# Tuning an antibody Fv against a prenyltransferase alpha subunit

The target is protein farnesyltransferase/geranylgeranyltransferase type-1 subunit alpha, from Neoptera.

Target sequence: MNTQKNYQVWHHRRVVVEWLNDPEDELNITAEVLEIDAKNYHAWQHRQWVVHTFGLFENELDYVTKLLNEDVRNNSAWNQRYFVLSNISNFTANLIEKEIVYTISKIISVTKNESSWNYLRGLLLHSEHGLNHPITIKFCEELYDSGHRSPYLLAFLVDHAEEMIEKGDINKIKFLNLSLKLCKELGEEHDTIRQEYWKYLAKRIKESAQE

Starting Fv, numbered sequentially along each chain: VH: EVQLQQSGPELVKPGASVKMSCKASGYTVLIYGLHWVKQKPGQGLEWIGYINFYDGYTKYNEKFKGKATLTSDKSSSTAYMELSSLTSEDSAVYYCARLFGKDYWGQGTLVTVSA VL: DIVMTQSPATLSVTPGDRVSLSCRASQSIDDELHWYRQKSHESPRLLIKYANELESGIPSRFSGSGSGSDFTLSINSVEPEDVGVYYCQNHDGNIYTFGSGTKLEIK

In silico complex, binder last:
């Protein structure tokens, strides 16, 4: 049955749950739907509404962690993790640090997993350090020194270098040279499909550093 | 610097269990999980499993499910492996290792199962 | 499961010889191939990572090549201290596989 994708059916369930003030079946029903189709937009939207409306965030973090242990590439599960953590607490420095460590452990498990890297970036937007967070940079440097050359790592390091240049860091010449080197490596070897983008970015970074 | 210090040799009887430890020191232990590797005398390396310190997640080689149990204590930075229902086939050196980025290996724990 | 097959099982050489050790994966693993050497009564030591990246502190006489499913470790002038067993290794999703090993001996 394709009732799983019918907006009107999900909307009706929401109305009934609100009227009864009883979410008991909704987490199980959405979980069953998501087991069949992990990217079902309506099921995730309904689940988020239930979790938020009834304050079920702690149980939801356990559910998300289970999904990520089953499939670390499940981007919807990473999105749900962000949803849960943003509602349990504001992004405090302590929460951000704990989540960085968790996310890095999942990157280590599958180093070329775009979803894990995207979550890390989204998390760091809430840090006062941004892409310069000490734990993250230390990890990225160790990963690079180990010989790892995925486009996600290299792109992260380019963006980090760009942030340092924009802040006027005393070592901005070093970061300029690093960013240009990595853009070249990305365009010529590690992300050749996007070669023209990396050439454009290198040019932009040169022009910006002269200002 | 990361260092992995394993517990000392064990002499055990068939049918018993043994629990060995691997204490990690150095920064970022919690980020890098630990692996366990078996090596019988004169034989090759055999991967047993992996444990993540942060959330206790484990992954086992199917051959060792039911034989090996991996646990960890985050506060002491110590990982443990328990081998159950020991037989002579379990007589080996057991290594713990960090096998990501720069590799670090423990010195090995010799387990001898003797009737 | 990925199976890593190494050949030869044993290689007897004279110091100064150039040698090549083979590792074949049962399916493509891109460059996710690492080489270890284990000397008698010691822990394994990483020599080469990502098929061709020489680990810090390893002599330049060691090199690695290959991608996909066929990989080679080369020693361009074997020295007596190179005696030991050489293993290739791959990992994916926290599952690790070691090859069967090649024993390097001096005649």

Every structure and effect on binding described here comes from a prediction model, so each is a plausible estimate rather than a measurement.

## 1. Light Glu32 to Leu

Changing light Glu32 to Leu in CDR-L1 is expected to reduce affinity greatly. The glutamate only grazes target Thr111 and Lys112, yet with leucine the antibody can no longer be placed reliably on the target. An acid near a lysine can offer attraction without close contact, and a hydrocarbon side chain probably suits these polar neighbours poorly. The starting design remains the incumbent, the best so far and the basis for the next variant.

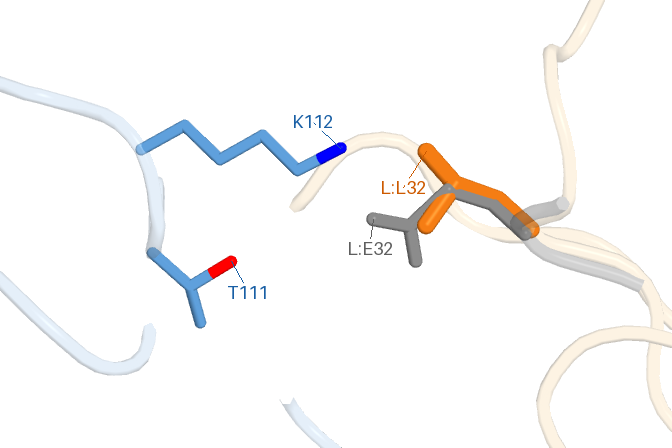
Light Glu32 (gray) to Leu (orange), overlaid on the earlier design's pose, with target Thr111 and Lys112 in blue. The close-ups each come from a single predicted structure, whose polar contacts are dashed; the text follows the consensus of the predictions, so the two can differ.

## 2. Heavy Gly101 to Tyr

The substitution of heavy Gly101 to Tyr in CDR-H3 is predicted to be neutral. Glycine hardly reaches target Ser146, whereas tyrosine lies against Glu142, Asp145 and Ser146 on a target helix. The extra contact may be offset by the cost of covering acidic groups or of losing glycine's backbone freedom. A larger interface is not automatically a better one, and Gly101 stays.

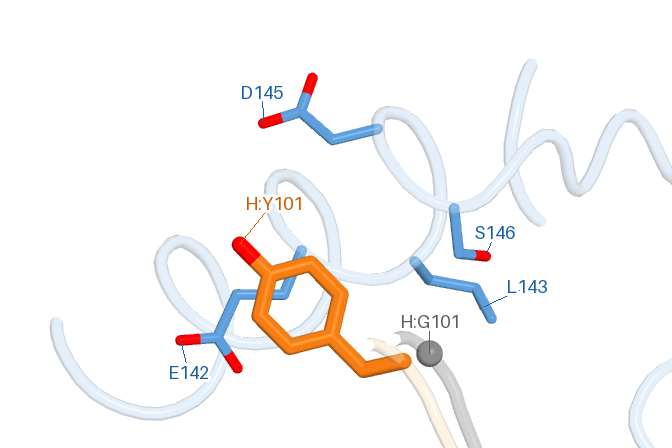
Heavy Gly101 to Tyr, with target Glu142, Leu143, Asp145 and Ser146.

## 3. Light Tyr50 to Glu

Predicted affinity decreases on changing light Tyr50 to Glu in CDR-L2. The tyrosine rests on target Ser146, Gly147 and His148, where a helix gives way to a loop, while the variant has no dependable binding pose. A broad ring is well suited to covering small residues and exposed backbone, and a flexible, charged glutamate probably cannot do the same. Tyr50 is kept.

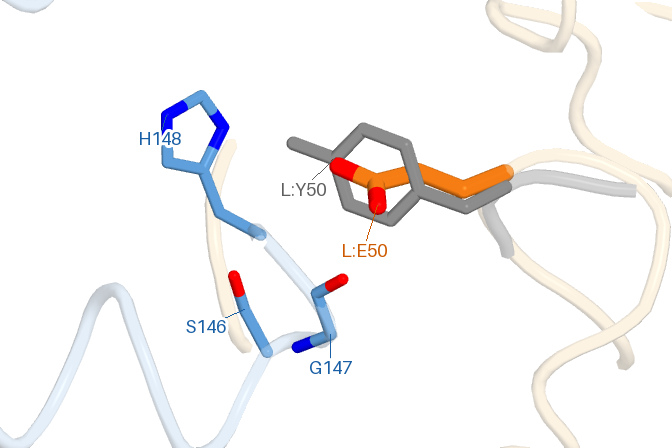
Light Tyr50 to Glu, overlaid on the earlier pose, with target Ser146, Gly147 and His148.

## 4. Heavy Tyr57 to Arg

In CDR-H2, heavy Tyr57 to Arg is predicted to be strongly deleterious. Tyrosine sits against target Asn69, and with arginine the arrangement of the complex becomes uncertain. Losing the ring's packing may be responsible, as may bringing a positive charge near target Lys106, which pairs with heavy Asp55. This variant cannot separate the two explanations, and the incumbent stands.

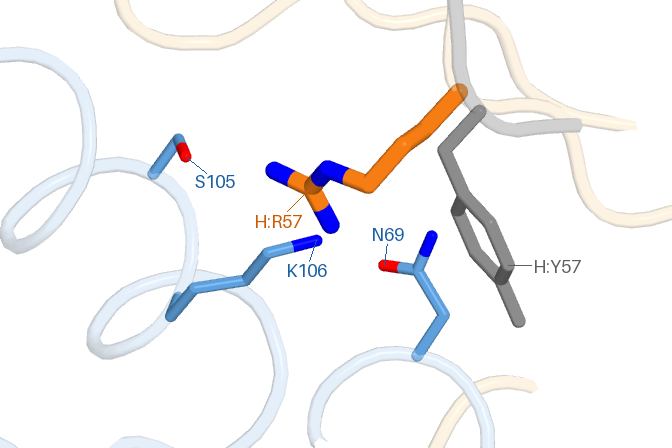
Heavy Tyr57 to Arg, overlaid on the earlier pose, with target Asn69, Ser105 and Lys106.

## 5. Heavy Tyr54 to Asn

Changing heavy Tyr54 to Asn, also in CDR-H2, is expected to enhance affinity. The tyrosine hydrogen-bonds to the backbone of target Lys98 and presses against Val101 and Tyr102, while asparagine merely brushes the latter two.

These contacts do not explain the gain, since the variant gives up interactions. Perhaps the bulky ring keeps the rest of the antibody from settling against this helix. The Asn54 variant becomes the incumbent.

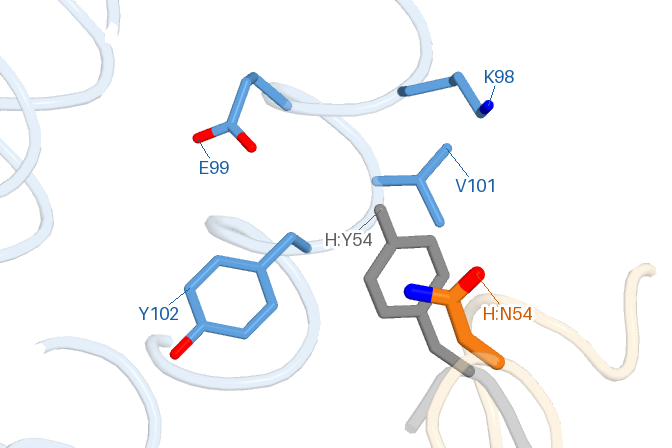
Heavy Tyr54 to Asn, with target Lys98, Glu99, Val101 and Tyr102.

## 6. Heavy Tyr32 to Phe

With heavy Tyr32 to Phe in CDR-H1, predicted affinity decreases sharply. Tyrosine does two jobs here, leaning on target Ile108 and hydrogen-bonding to target Glu142. Phenylalanine keeps the ring and lacks only the hydroxyl, yet no convincing complex emerges. So small a chemical difference suggests that the hydrogen bond to Glu142 is an important anchor. Tyr32 stays.

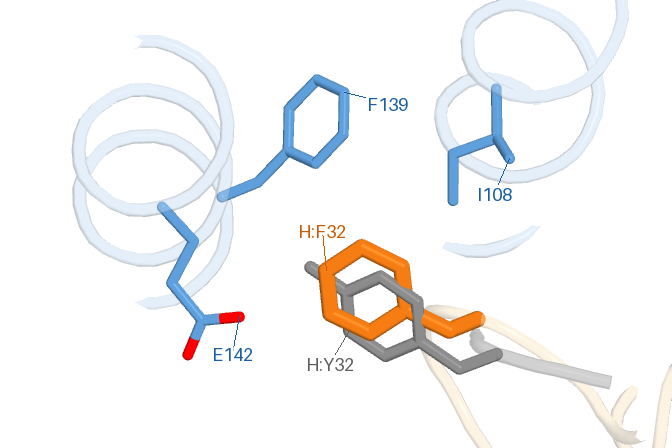
Heavy Tyr32 to Phe, with target Ile108, Phe139 and Glu142.

## 7. Light Asp31 to Thr

Light Asp31 to Thr in CDR-L1 is predicted to be deleterious. Aspartate forms a salt bridge with target Lys112, whereas the uncharged threonine finds no consistent partner. Elsewhere, heavy Ile31 loses its packing against target Val101, and light Asn94 loses its hydrogen bond to target Ser109. The charge pair may therefore help hold the wider interface in position. Asp31 is retained.

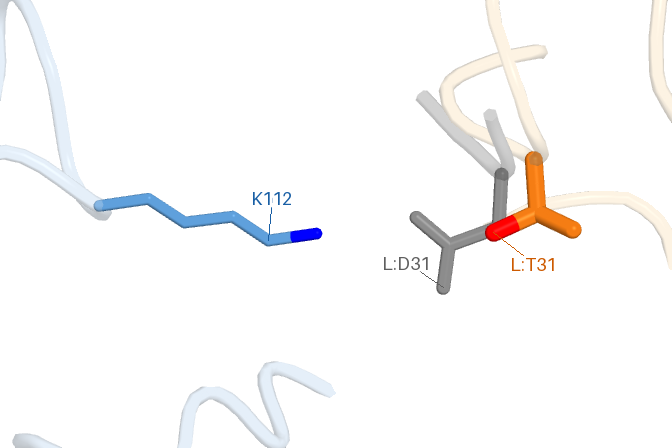
Light Asp31 to Thr, with target Lys112.

## 8. Light Gly93 to Asp

With light Gly93 to Asp in CDR-L3, predicted affinity increases greatly. Glycine only skims target Ser109 and Val110, but aspartate forms a salt bridge with target Arg73.

The heavy chain adjusts too. Its Asn52 recovers a hydrogen bond to target Ser105 seen in the starting design, and its Asn54 and Asp55 settle against target Tyr102 and Thr65, respectively. Heavy Phe100 meanwhile stops packing against target Thr111. The benefit plausibly reflects both the new charge pair and a better seating of CDR-H2. Light Asp93 joins heavy Asn54 in the incumbent.

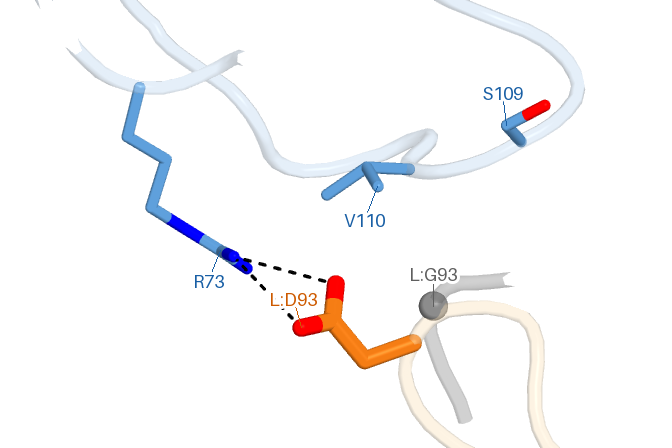
Light Gly93 to Asp, with target Arg73, Ser109 and Val110.

## 9. Heavy Tyr32 to Arg

Changing heavy Tyr32 to Arg is expected to reduce affinity severely. In place of tyrosine's contacts with target Ile108 and Glu142, there is no well-defined binding mode. Arginine could in principle pair with the glutamate, but complementary charge appears insufficient. The site probably needs a hydrogen-bond donor held at a particular distance by a rigid ring. The incumbent is unchanged.

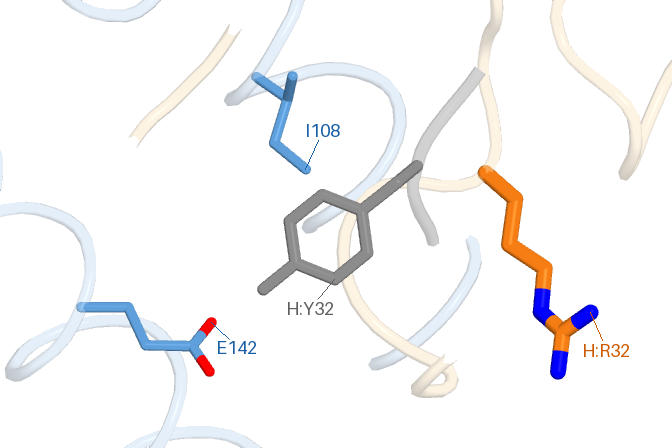
Heavy Tyr32 to Arg, overlaid on the earlier pose, with target Ile108 and Glu142.

## 10. Heavy Leu30 to Asn

Heavy Leu30 to Asn in CDR-H1 is predicted to be highly deleterious. Leucine makes only glancing contact with target Val101 and Ser105, and asparagine with Val101 alone, so the direct contacts explain little.

Farther away, heavy Asn54 loses its packing against target Tyr102, and heavy Asp55 loses its interactions with target Thr65 and Asn69. The light chain gains salt bridges from Asp30 to target Lys112 and from Asp92 to target Arg73, plus a backbone hydrogen bond between Asp93 and target Ser109. One reading is that leucine supports the neighbouring CDR-H2 loop, whose contacts the light chain cannot replace. Leu30 stays.

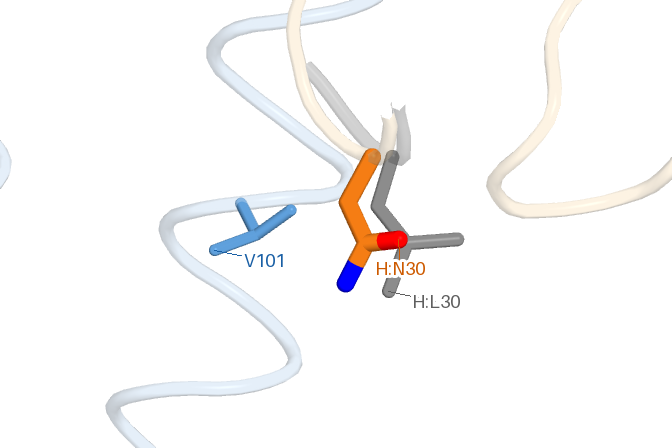
Heavy Leu30 to Asn, with target Val101.

## 11. Light Asn94 to Ile

Light Asn94 to Ile in CDR-L3 is predicted to be beneficial. Asparagine touches and hydrogen-bonds to target Ser109. Isoleucine gives up that bond but fits against both Ser109 and Ile108, probably extending the hydrophobic cluster that heavy Tyr32 and Phe100 form around target Ile108.

Next door, light Asp93 exchanges its salt bridge with target Arg73 for packing against Ser109 and hydrogen bonds to the backbone and side chain of Thr111. The incumbent's hydrogen bond from heavy Asp55 to target Asn69 also disappears, as does its salt bridge from light Glu32 to target Lys112. The new interactions appear to outweigh these losses, and Ile94 is carried forward.

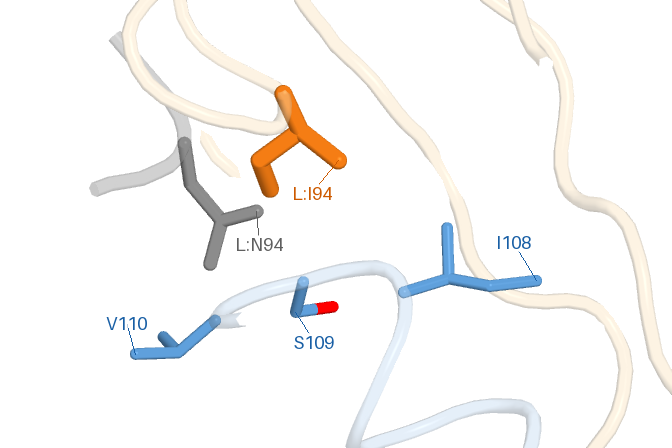
Light Asn94 to Ile, with target Ile108, Ser109 and Val110.

## 12. Heavy Tyr32 to Glu

Predicted affinity decreases steeply with heavy Tyr32 to Glu. The variant yields no trustworthy pose, presumably because it removes the ring from target Ile108 and sets a negative charge beside target Glu142. Phenylalanine, arginine and glutamate all fare badly here, which suggests that the ring and hydroxyl are needed together. The incumbent keeps Tyr32.

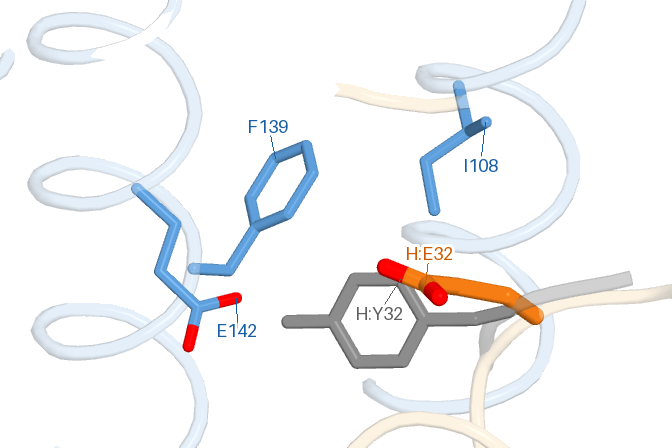
Heavy Tyr32 to Glu, with target Ile108, Phe139 and Glu142.

## 13. Heavy Phe100 to His

In CDR-H3, heavy Phe100 to His is expected to reduce affinity. Phenylalanine spans two helical stretches of the target, touching Ile108 on one and Phe139, Glu142 and Leu143 on the other. Histidine contacts Ile108 and Ser109 and hydrogen-bonds to the Ile108 backbone, but no longer packs against the second stretch.

Other contacts shift in both directions. Heavy Ile31 moves from target Val101 to Ile104, heavy Asp55 bonds to target Asn69, and light Asp30 pairs with target Lys112, while light Asp93 loses packing against target Ser109 and Val110. The added polar interactions seemingly cannot make up for a poorer fit to a largely hydrophobic patch. Phe100 is kept.

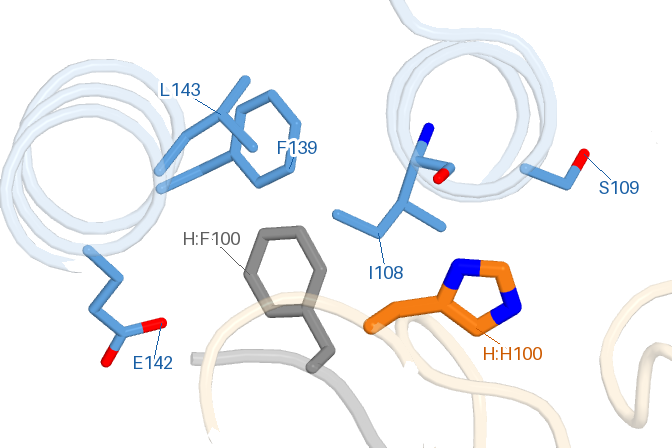
Heavy Phe100 to His, with target Ile108, Ser109, Phe139, Glu142 and Leu143.

## 14. Heavy Leu30 to Met

Changing heavy Leu30 to Met leaves predicted affinity essentially unchanged. Both side chains sit at the fringe of target Val101 and Ser105. Set beside the asparagine variant, this suggests that hydrophobic bulk matters more here than exact shape. The incumbent retains Leu30.

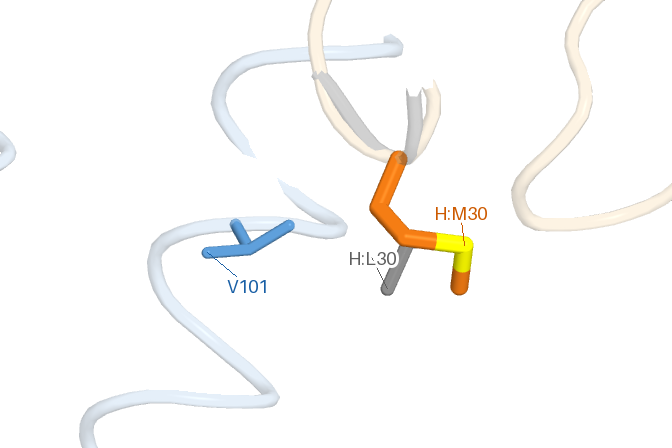
Heavy Leu30 to Met, with target Val101.

## What this target wants from a binder

The best design combines heavy Tyr54 to Asn, light Gly93 to Asp and light Asn94 to Ile. Its predicted affinity is far higher than that of the starting Fv, and its interface is modelled with confidence.

Final sequence: VH: EVQLQQSGPELVKPGASVKMSCKASGYTVLIYGLHWVKQKPGQGLEWIGYINFNDGYTKYNEKFKGKATLTSDKSSSTAYMELSSLTSEDSAVYYCARLFGKDYWGQGTLVTVSA VL: DIVMTQSPATLSVTPGDRVSLSCRASQSIDDELHWYRQKSHESPRLLIKYANELESGIPSRFSGSGSGSDFTLSINSVEPEDVGVYYCQNHDDIIYTFGSGTKLEIK

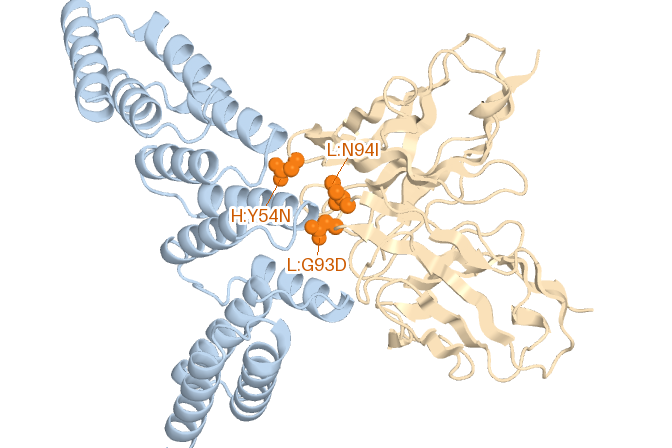
The whole final complex, with the target in pale blue, the binder in pale orange and side chains that differ from the start as orange spheres.

The predictions favor a hydrophobic core around target Ile108. Heavy Tyr32 supplies a ring and a hydroxyl for target Glu142, heavy Phe100 reaches across to target Phe139 and Leu143, and light Ile94 adds a branched nonpolar side chain.

Beside this core, they favor acidic residues at light positions 31, 32 and 93. The first two lie near target Lys112, while Asp93 ends up hydrogen-bonded to target Thr111. Tyrosine is preferred to the charged replacements tried at light position 50, over target Ser146 and Gly147, and at heavy position 57, against target Asn69.

In CDR-H2, the smaller, polar Asn54 is favored over tyrosine. Heavy Asn52 and Asp55 engage target Ser105 and Lys106, though no variant tests them. Heavy position 30 appears to need a hydrophobic side chain despite its slight contact.

The predictions argue against replacing heavy Tyr32, making heavy positions 30 or 100 polar, or removing the acids at light positions 31 and 32. They also caution against judging a substitution by added contact alone, since a tyrosine at heavy position 101 touches more of the target with no expected gain in affinity.